Designing a nanobody against a bacterial GIY-YIG nuclease family protein

The site on this bacterial GIY-YIG nuclease family protein poses a problem of fit. It is mostly helical, with small alanines and greasy leucines lying among serines and charged side chains, so a binder has to cover nonpolar surface while accommodating its polar neighbours. Every structure and binding outcome here is computed, not measured.

Target sequence: MKWTVYILECSDTSLYTGITIDLERRLEEHRAGRGAKYTKHRSPLQVRYTEHRRTKSAALTREAAIKSLARSEKLALIAAQPATWLSKPPERLLTKPLHRRTIIA

Starting nanobody: QVQLVESGGGLVQPGGSLRLSCAASGSITDFFLMGWYRQAPGEQRESVASMFDVGAANYADSVKGRFTISRDNAKNTVALQMNSLKPEDTAVYYCHAASVAGGGRVDYWGQGTQVTVSS

Numbering is sequential along each chain and follows no antibody scheme. The nanobody begins with F32 in CDR1 against target A65, and V100 in CDR3 against target T61, A64 and A65. Its CDR2 sets F52 against target L69, E73 and L77 and pairs D53 with target R62, while R105 in CDR3 hydrogen bonds to target S68. Each round makes its swaps in the best design so far and is compared with that design.

Round 1. If the L33Y variant were built, would it bind better than the starting design? Result: Probably not; it is predicted to fall far short. Binder L33, in CDR1, only grazes target L69 and E73, and with tyrosine there the complex cannot be modelled reliably. A light contact may not mean there is room for a ring.

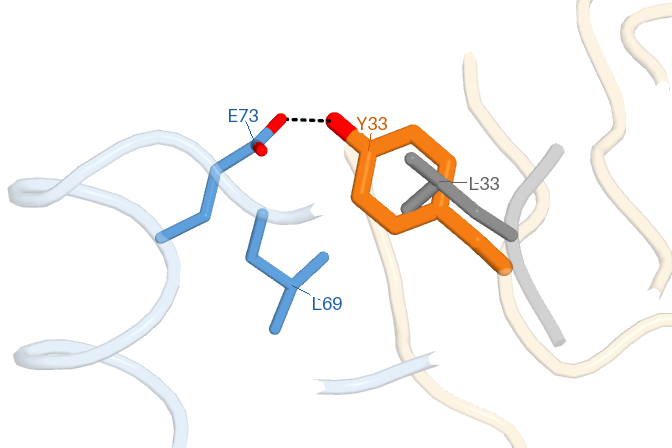
L33Y beside target L69 and E73, with the old side chain in gray, the new one in orange and target residues in blue. Throughout, dashed lines are the polar contacts of just the one model drawn; a bond that most other predictions lack is treated as absent in the text.

Round 2. Is V100S/R105Y likely to harm binding? Result: Yes, the predicted harm is large. In CDR3, binder V100 covers target T61, A64 and A65, while R105 hydrogen bonds to the side chain and backbone of target S68. No dependable binding arrangement emerges for the variant. Lost nonpolar cover, lost hydrogen bonds or both could be responsible.

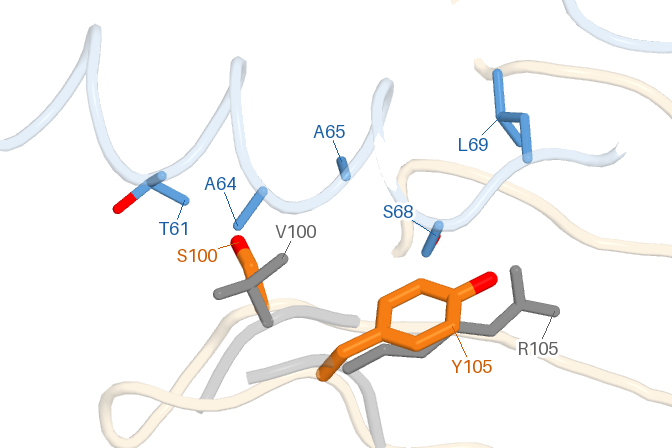
V100S/R105Y laid onto the earlier pose, near target T61, A64, A65 and S68.

Round 3. Does A56L/V100A help or hurt binding? Result: It hurts badly in the prediction. Binder A56, in CDR2, brushes target A76, L77 and A80, where leucine may be crowded. Alanine at binder position 100 offers less surface to cover target T61, A64 and A65. The variant's placement is uncertain, and the two effects cannot be separated.

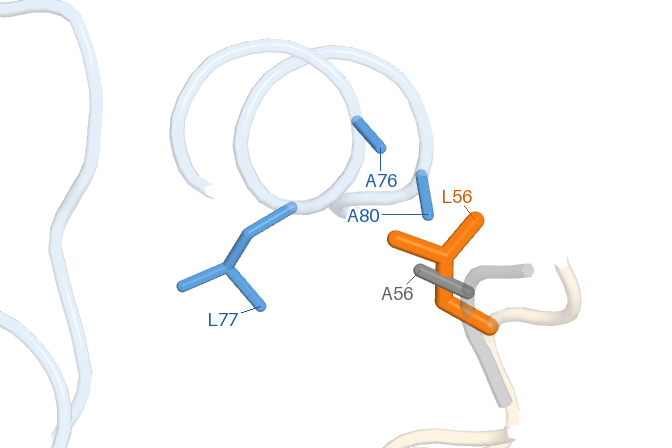
A56L beside target A76, L77 and A80.

Round 4. Consider F52K/G103P: does it raise, lower or preserve binding? Result: It sharply lowers predicted binding. Lysine brings a charge to where binder F52 meets target L69, E73 and L77. Proline restricts the CDR3 backbone where binder G103 skims target A64. Either could explain why no convincing complex is found.

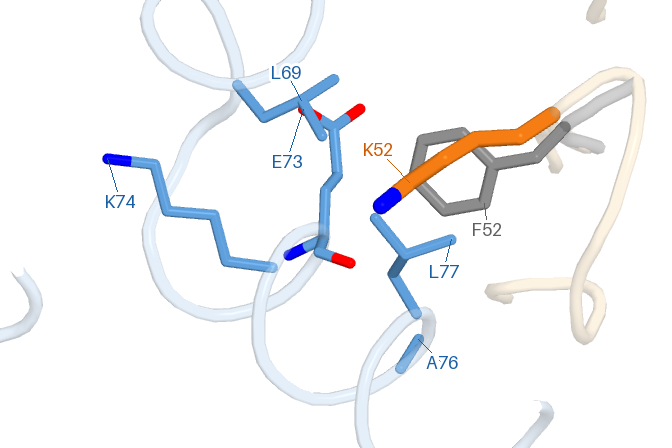
F52K laid onto the earlier pose, near target L69, E73 and L77.

Round 5. Would an F32Y/R105T variant beat the best design so far? Result: Probably not; it is expected to bind far less well. Tyrosine adds a hydroxyl to the binder ring resting on target A65, and threonine has much less reach than the arginine bonded to target S68. The model cannot place this variant with confidence, and this round alone cannot say which swap matters.

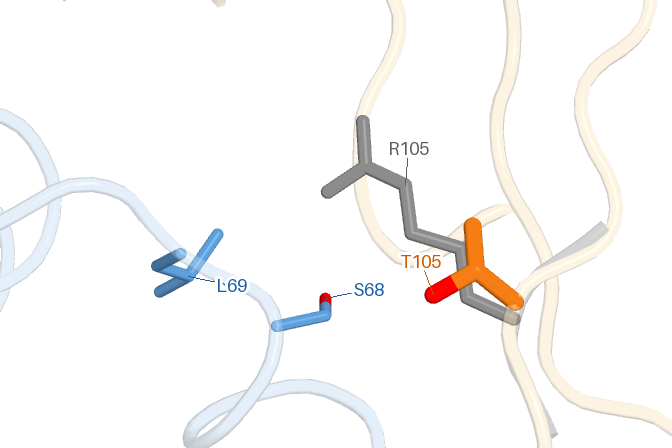
R105T laid onto the earlier pose, near target S68 and L69.

Round 6. Is D53Y/V100Y likely to be harmful? Result: Yes, it is predicted to be very harmful. Binder D53 forms a salt bridge with target R62, which neutral tyrosine cannot reproduce. The other tyrosine may be too bulky for valine's place against target T61, A64 and A65. No trustworthy complex remains to distinguish these explanations.

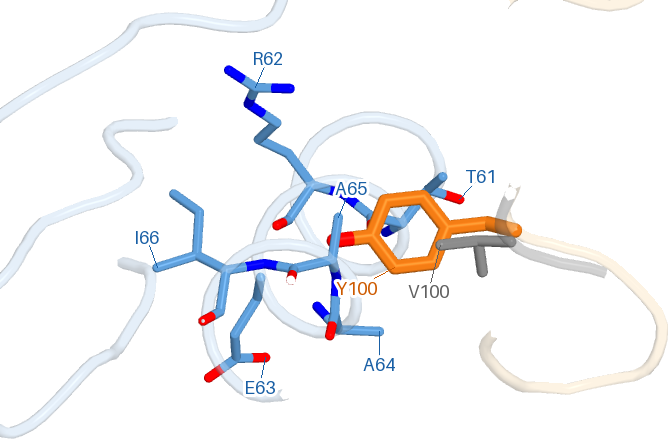
V100Y laid onto the earlier pose, near target T61, A64 and A65.

Round 7. Does F52R/G103Y hurt or help? Result: It hurts computed binding greatly. Arginine at binder position 52 might seem a partner for target E73, but target L69 and L77 make the surroundings largely nonpolar. Tyrosine also adds bulk where binder G103 passes target A64. With the binding geometry unresolved, both swaps remain suspects.

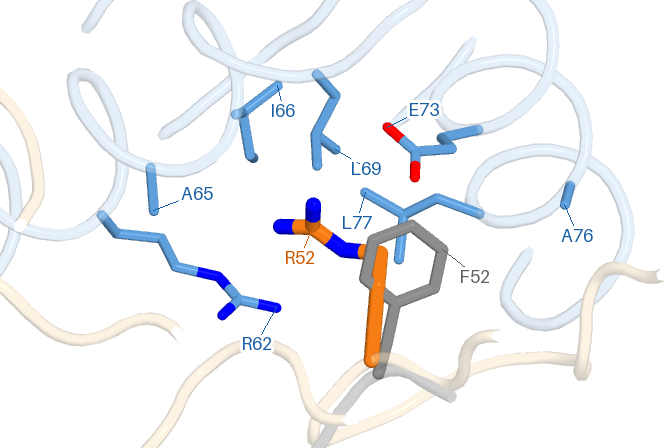
F52R laid onto the earlier pose, near target L69, E73 and L77.

Round 8. Take F32V/F52N: does binding rise, fall or hold? Result: It is predicted to fall steeply. The binder gives up the ring against target A65 and the ring against target L69, E73 and L77, and no reliable complex is obtained. Short valine and polar asparagine plausibly cover these surfaces poorly.

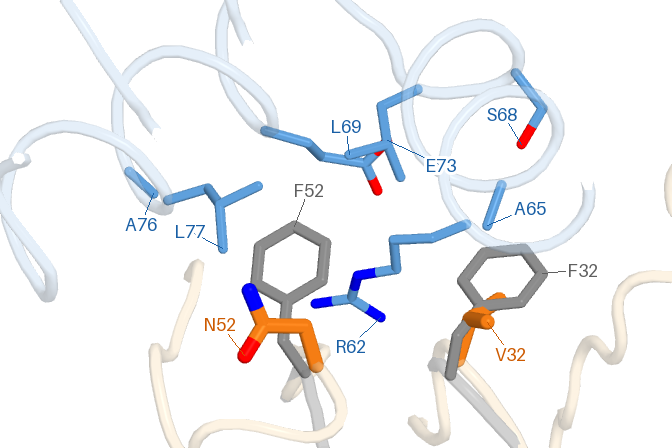
F32V/F52N laid onto the earlier pose, near target A65, L69, E73 and L77.

Round 9. Assuming F52W/N58Q were built, would it outperform the best design so far? Result: Probably not; it is predicted to fall short. Binder W52 keeps target L69 and L77 but trades E73 for R62. Nearby in CDR2, Q58 leans on target A76, whereas N58 lightly touched target S72 and E73. The longer side chains find partners, and these contacts do not clearly explain the decline.

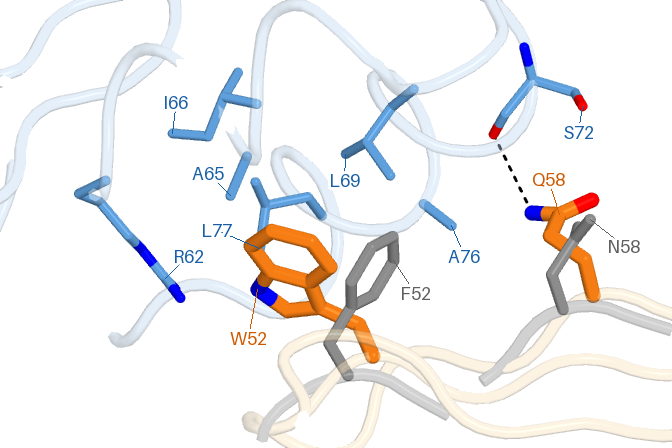
F52W/N58Q near target R62, L69, S72, A76 and L77.

Round 10. Is F32N likely to damage binding? Result: Yes, severely, according to the prediction. Binder F32 rests on target A65, and with asparagine in its place the nanobody finds no well-defined position. Because this swap stands alone, it suggests that a small polar amide cannot replace the ring's broad nonpolar face.

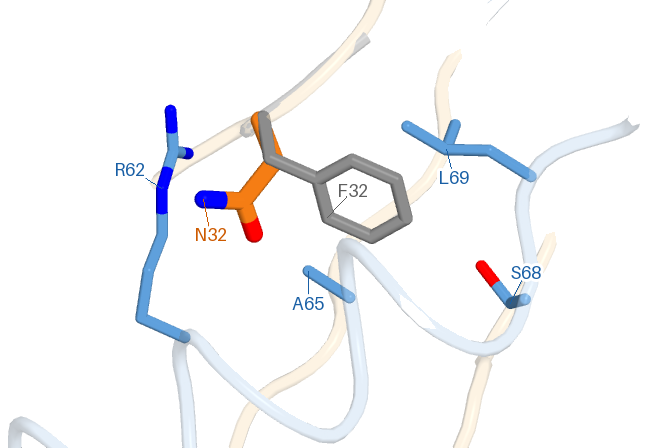
F32N laid onto the earlier pose, near target A65, S68 and L69.

Round 11. Does F32Y help or hurt binding? Result: It is predicted to help, and it is carried forward. Binder Y32 keeps the contact with target A65 and adds a hydrogen bond to target S68. Elsewhere, binder L33 settles against target L69, binder S50 hydrogen bonds to target E73, and binder F52 leaves E73 and gains target R62. The benefit may come from the new hydroxyl or from this wider adjustment. It also points to R105T as the likely problem in round 5.

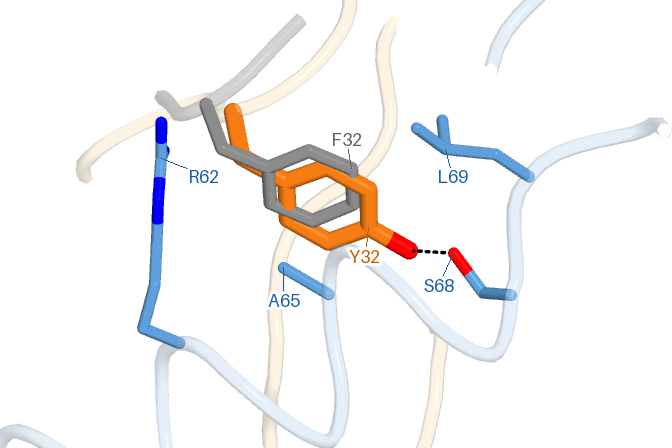
F32Y near target A65, S68 and L69.

Round 12. Consider V100L: does it raise, lower or preserve binding? Result: It lowers predicted binding by a wide margin. Binder L100 meets target T61, A64 and A65 just as valine does, so the contacts do not explain the loss. Valine's compact shape may simply fit this helix face better.

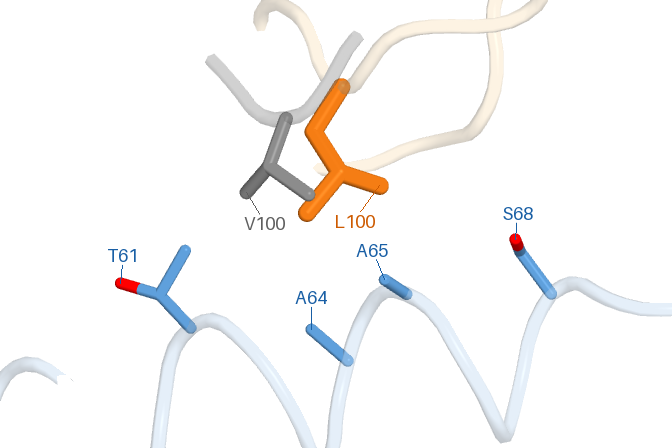
V100L against target T61, A64 and A65.

Round 13. Would an S50G variant bind better than the best design so far? Result: Probably not; the prediction is far poorer. Binder S50, in CDR2, hydrogen bonds to target E73, and without its side chain the model cannot settle on a complex. The lost hydroxyl is a likely cause, although glycine may also loosen the backbone.

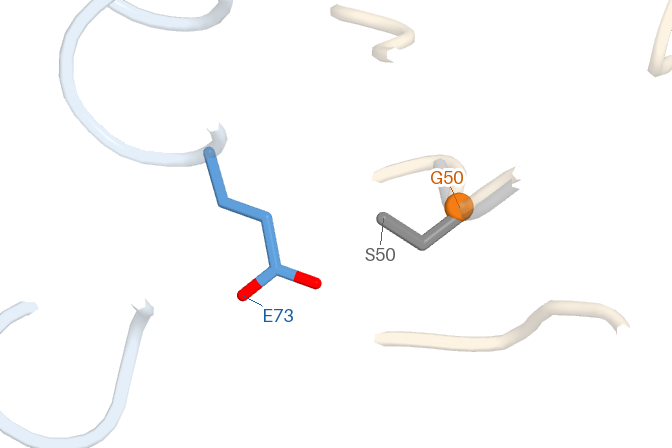
S50G laid onto the earlier pose, near target E73.

Round 14. Is D53W/A56S likely to be harmful? Result: Yes, a large loss is expected. Tryptophan removes the binder's charge partner for target R62. Serine adds polarity where binder A56 now sits against target A76 and L77. The variant has no credible modelled complex, and either change could be the reason.

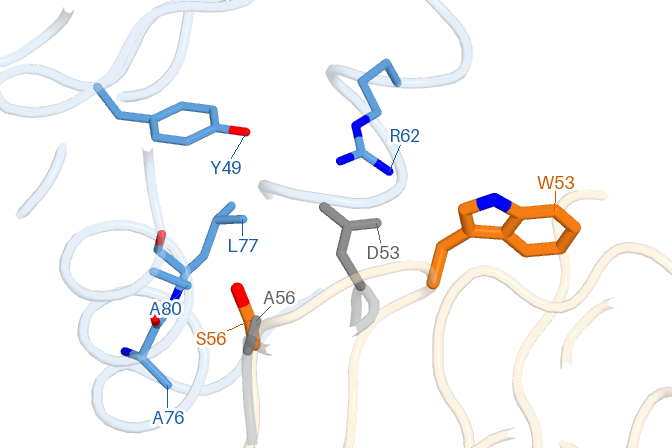
D53W/A56S laid onto the earlier pose, near target R62, A76 and L77.

Round 15. Does A57R/V100I hurt or help? Result: It hurts predicted binding. In CDR2, binder R57 only grazes target A76, as alanine does, and I100 retains target T61, A64 and A65. However, binder L33 loses target L69, and binder F52 slips from target R62 and I66 toward E73. Extra bulk may shift the nanobody, though neither swap is isolated.

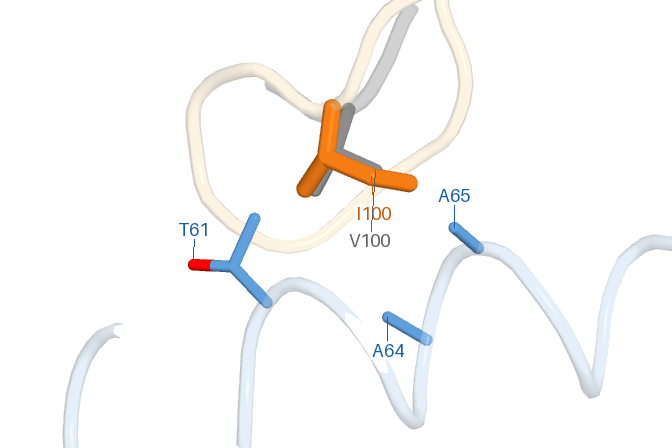
V100I against target T61, A64 and A65.

Round 16. Take F52L/N58D: does binding rise, fall or hold? Result: It is predicted to rise, and both swaps are kept. Binder L52 retains target L69 and L77 while giving up R62 and I66. Binder D58 preserves the hydrogen bond that N58 now makes to target S72, along with contact to S72 and E73, despite bringing a like charge near E73. Binder Y32 gains target L69, and binder A56 loses target L77. Leucine may nest well between the target's leucines, but the gain belongs to the pair of swaps.

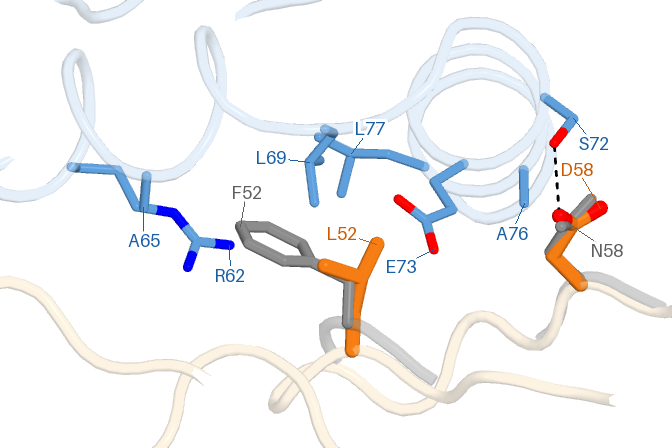
F52L/N58D near target L69, S72, E73 and L77.

Round 17. If Y32N/R105F were built, would it beat the best design so far? Result: Probably not; it is predicted to trail far behind. Asparagine removes the binder ring covering target A65 and L69, and phenylalanine's side chain cannot supply arginine's hydrogen bonds to target S68. No reliable placement is found, echoing earlier rounds with asparagine at binder position 32 or without R105.

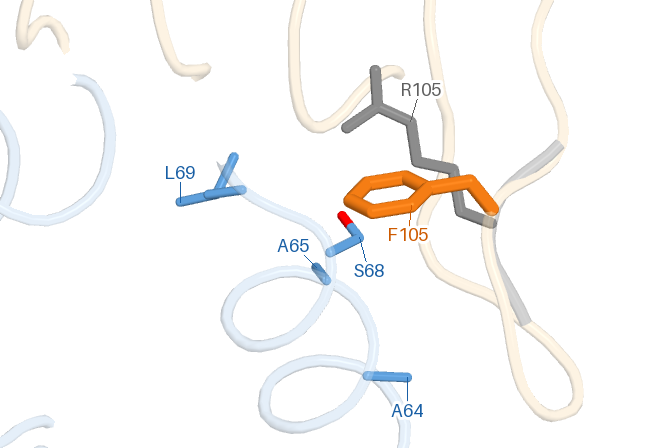
R105F laid onto the earlier pose, near target A65, S68 and L69.

Round 18. Is Y32E/A56V likely to harm binding? Result: Yes, heavily, in the prediction. Binder Y32 covers target A65 and L69 and bonds to S68, so glutamate would put a charge on mostly nonpolar surface. Valine may crowd the spot where binder A56 meets target A76. The complex is too uncertain to apportion the loss.

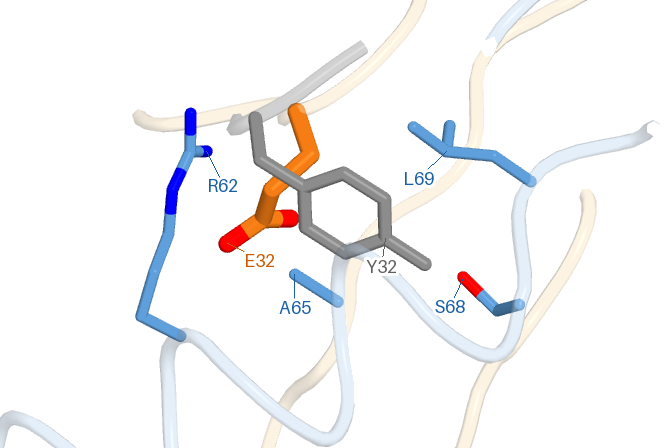
Y32E laid onto the earlier pose, near target A65, S68 and L69.

Round 19. Does Y32F/V54T help or hurt? Result: It helps in the prediction, and both swaps are kept. Binder F32 still covers target A65 and L69 but has no hydrogen bond to S68. In CDR2, binder T54 skims target R62 and L77, as valine does, and also brushes Y49. These contacts do not explain the gain, though they suggest that tyrosine's hydroxyl is dispensable in this setting.

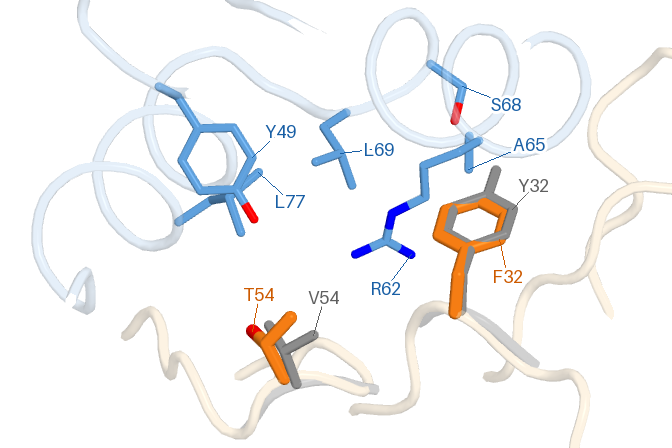
Y32F/V54T near target Y49, R62, A65, S68, L69 and L77.

The round 19 design is the best overall. It differs from the start by F52L/V54T/N58D, has a confidently modelled interface, and is predicted to bind far better.

Final nanobody: QVQLVESGGGLVQPGGSLRLSCAASGSITDFFLMGWYRQAPGEQRESVASMLDTGAADYADSVKGRFTISRDNAKNTVALQMNSLKPEDTAVYYCHAASVAGGGRVDYWGQGTQVTVSS

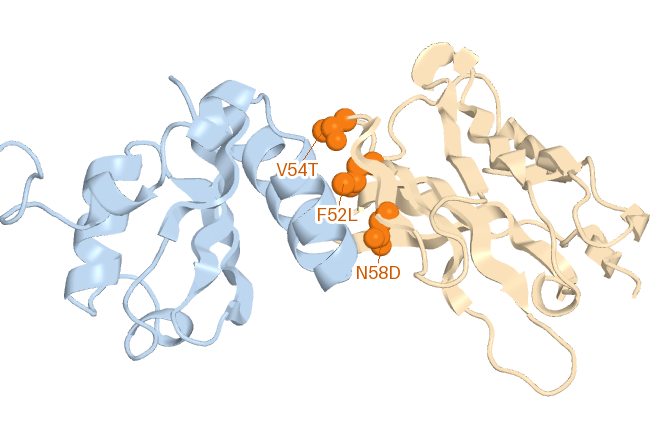
The whole final complex, with the target in pale blue, the binder in pale orange and the side chains that differ from the start as orange spheres.

The predictions favor closely fitted nonpolar cover for this target. That means an aromatic ring, phenylalanine or tyrosine, at binder position 32 over target A65 and L69, and valine at binder position 100 against target T61, A64 and A65. The best design also uses L33 against target L69 and E73, L52 against target L69 and L77, and a small A56 against target A76.

Around that cover, the predictions favor keeping specific polar partners: binder S50 for target E73, binder D53 for target R62, and binder R105 for target S68. Binder D58 bonds to target S72 and T54 makes only light contact, and each is supported only as part of a paired swap.

The clearest things to avoid, each predicted to be very costly on its own, are asparagine at binder position 32, tyrosine at 33, glycine at 50 and leucine at 100. Paired swaps also argue, less directly, against charged or small polar side chains at binder position 52 and against replacing binder D53, A56, G103 or R105.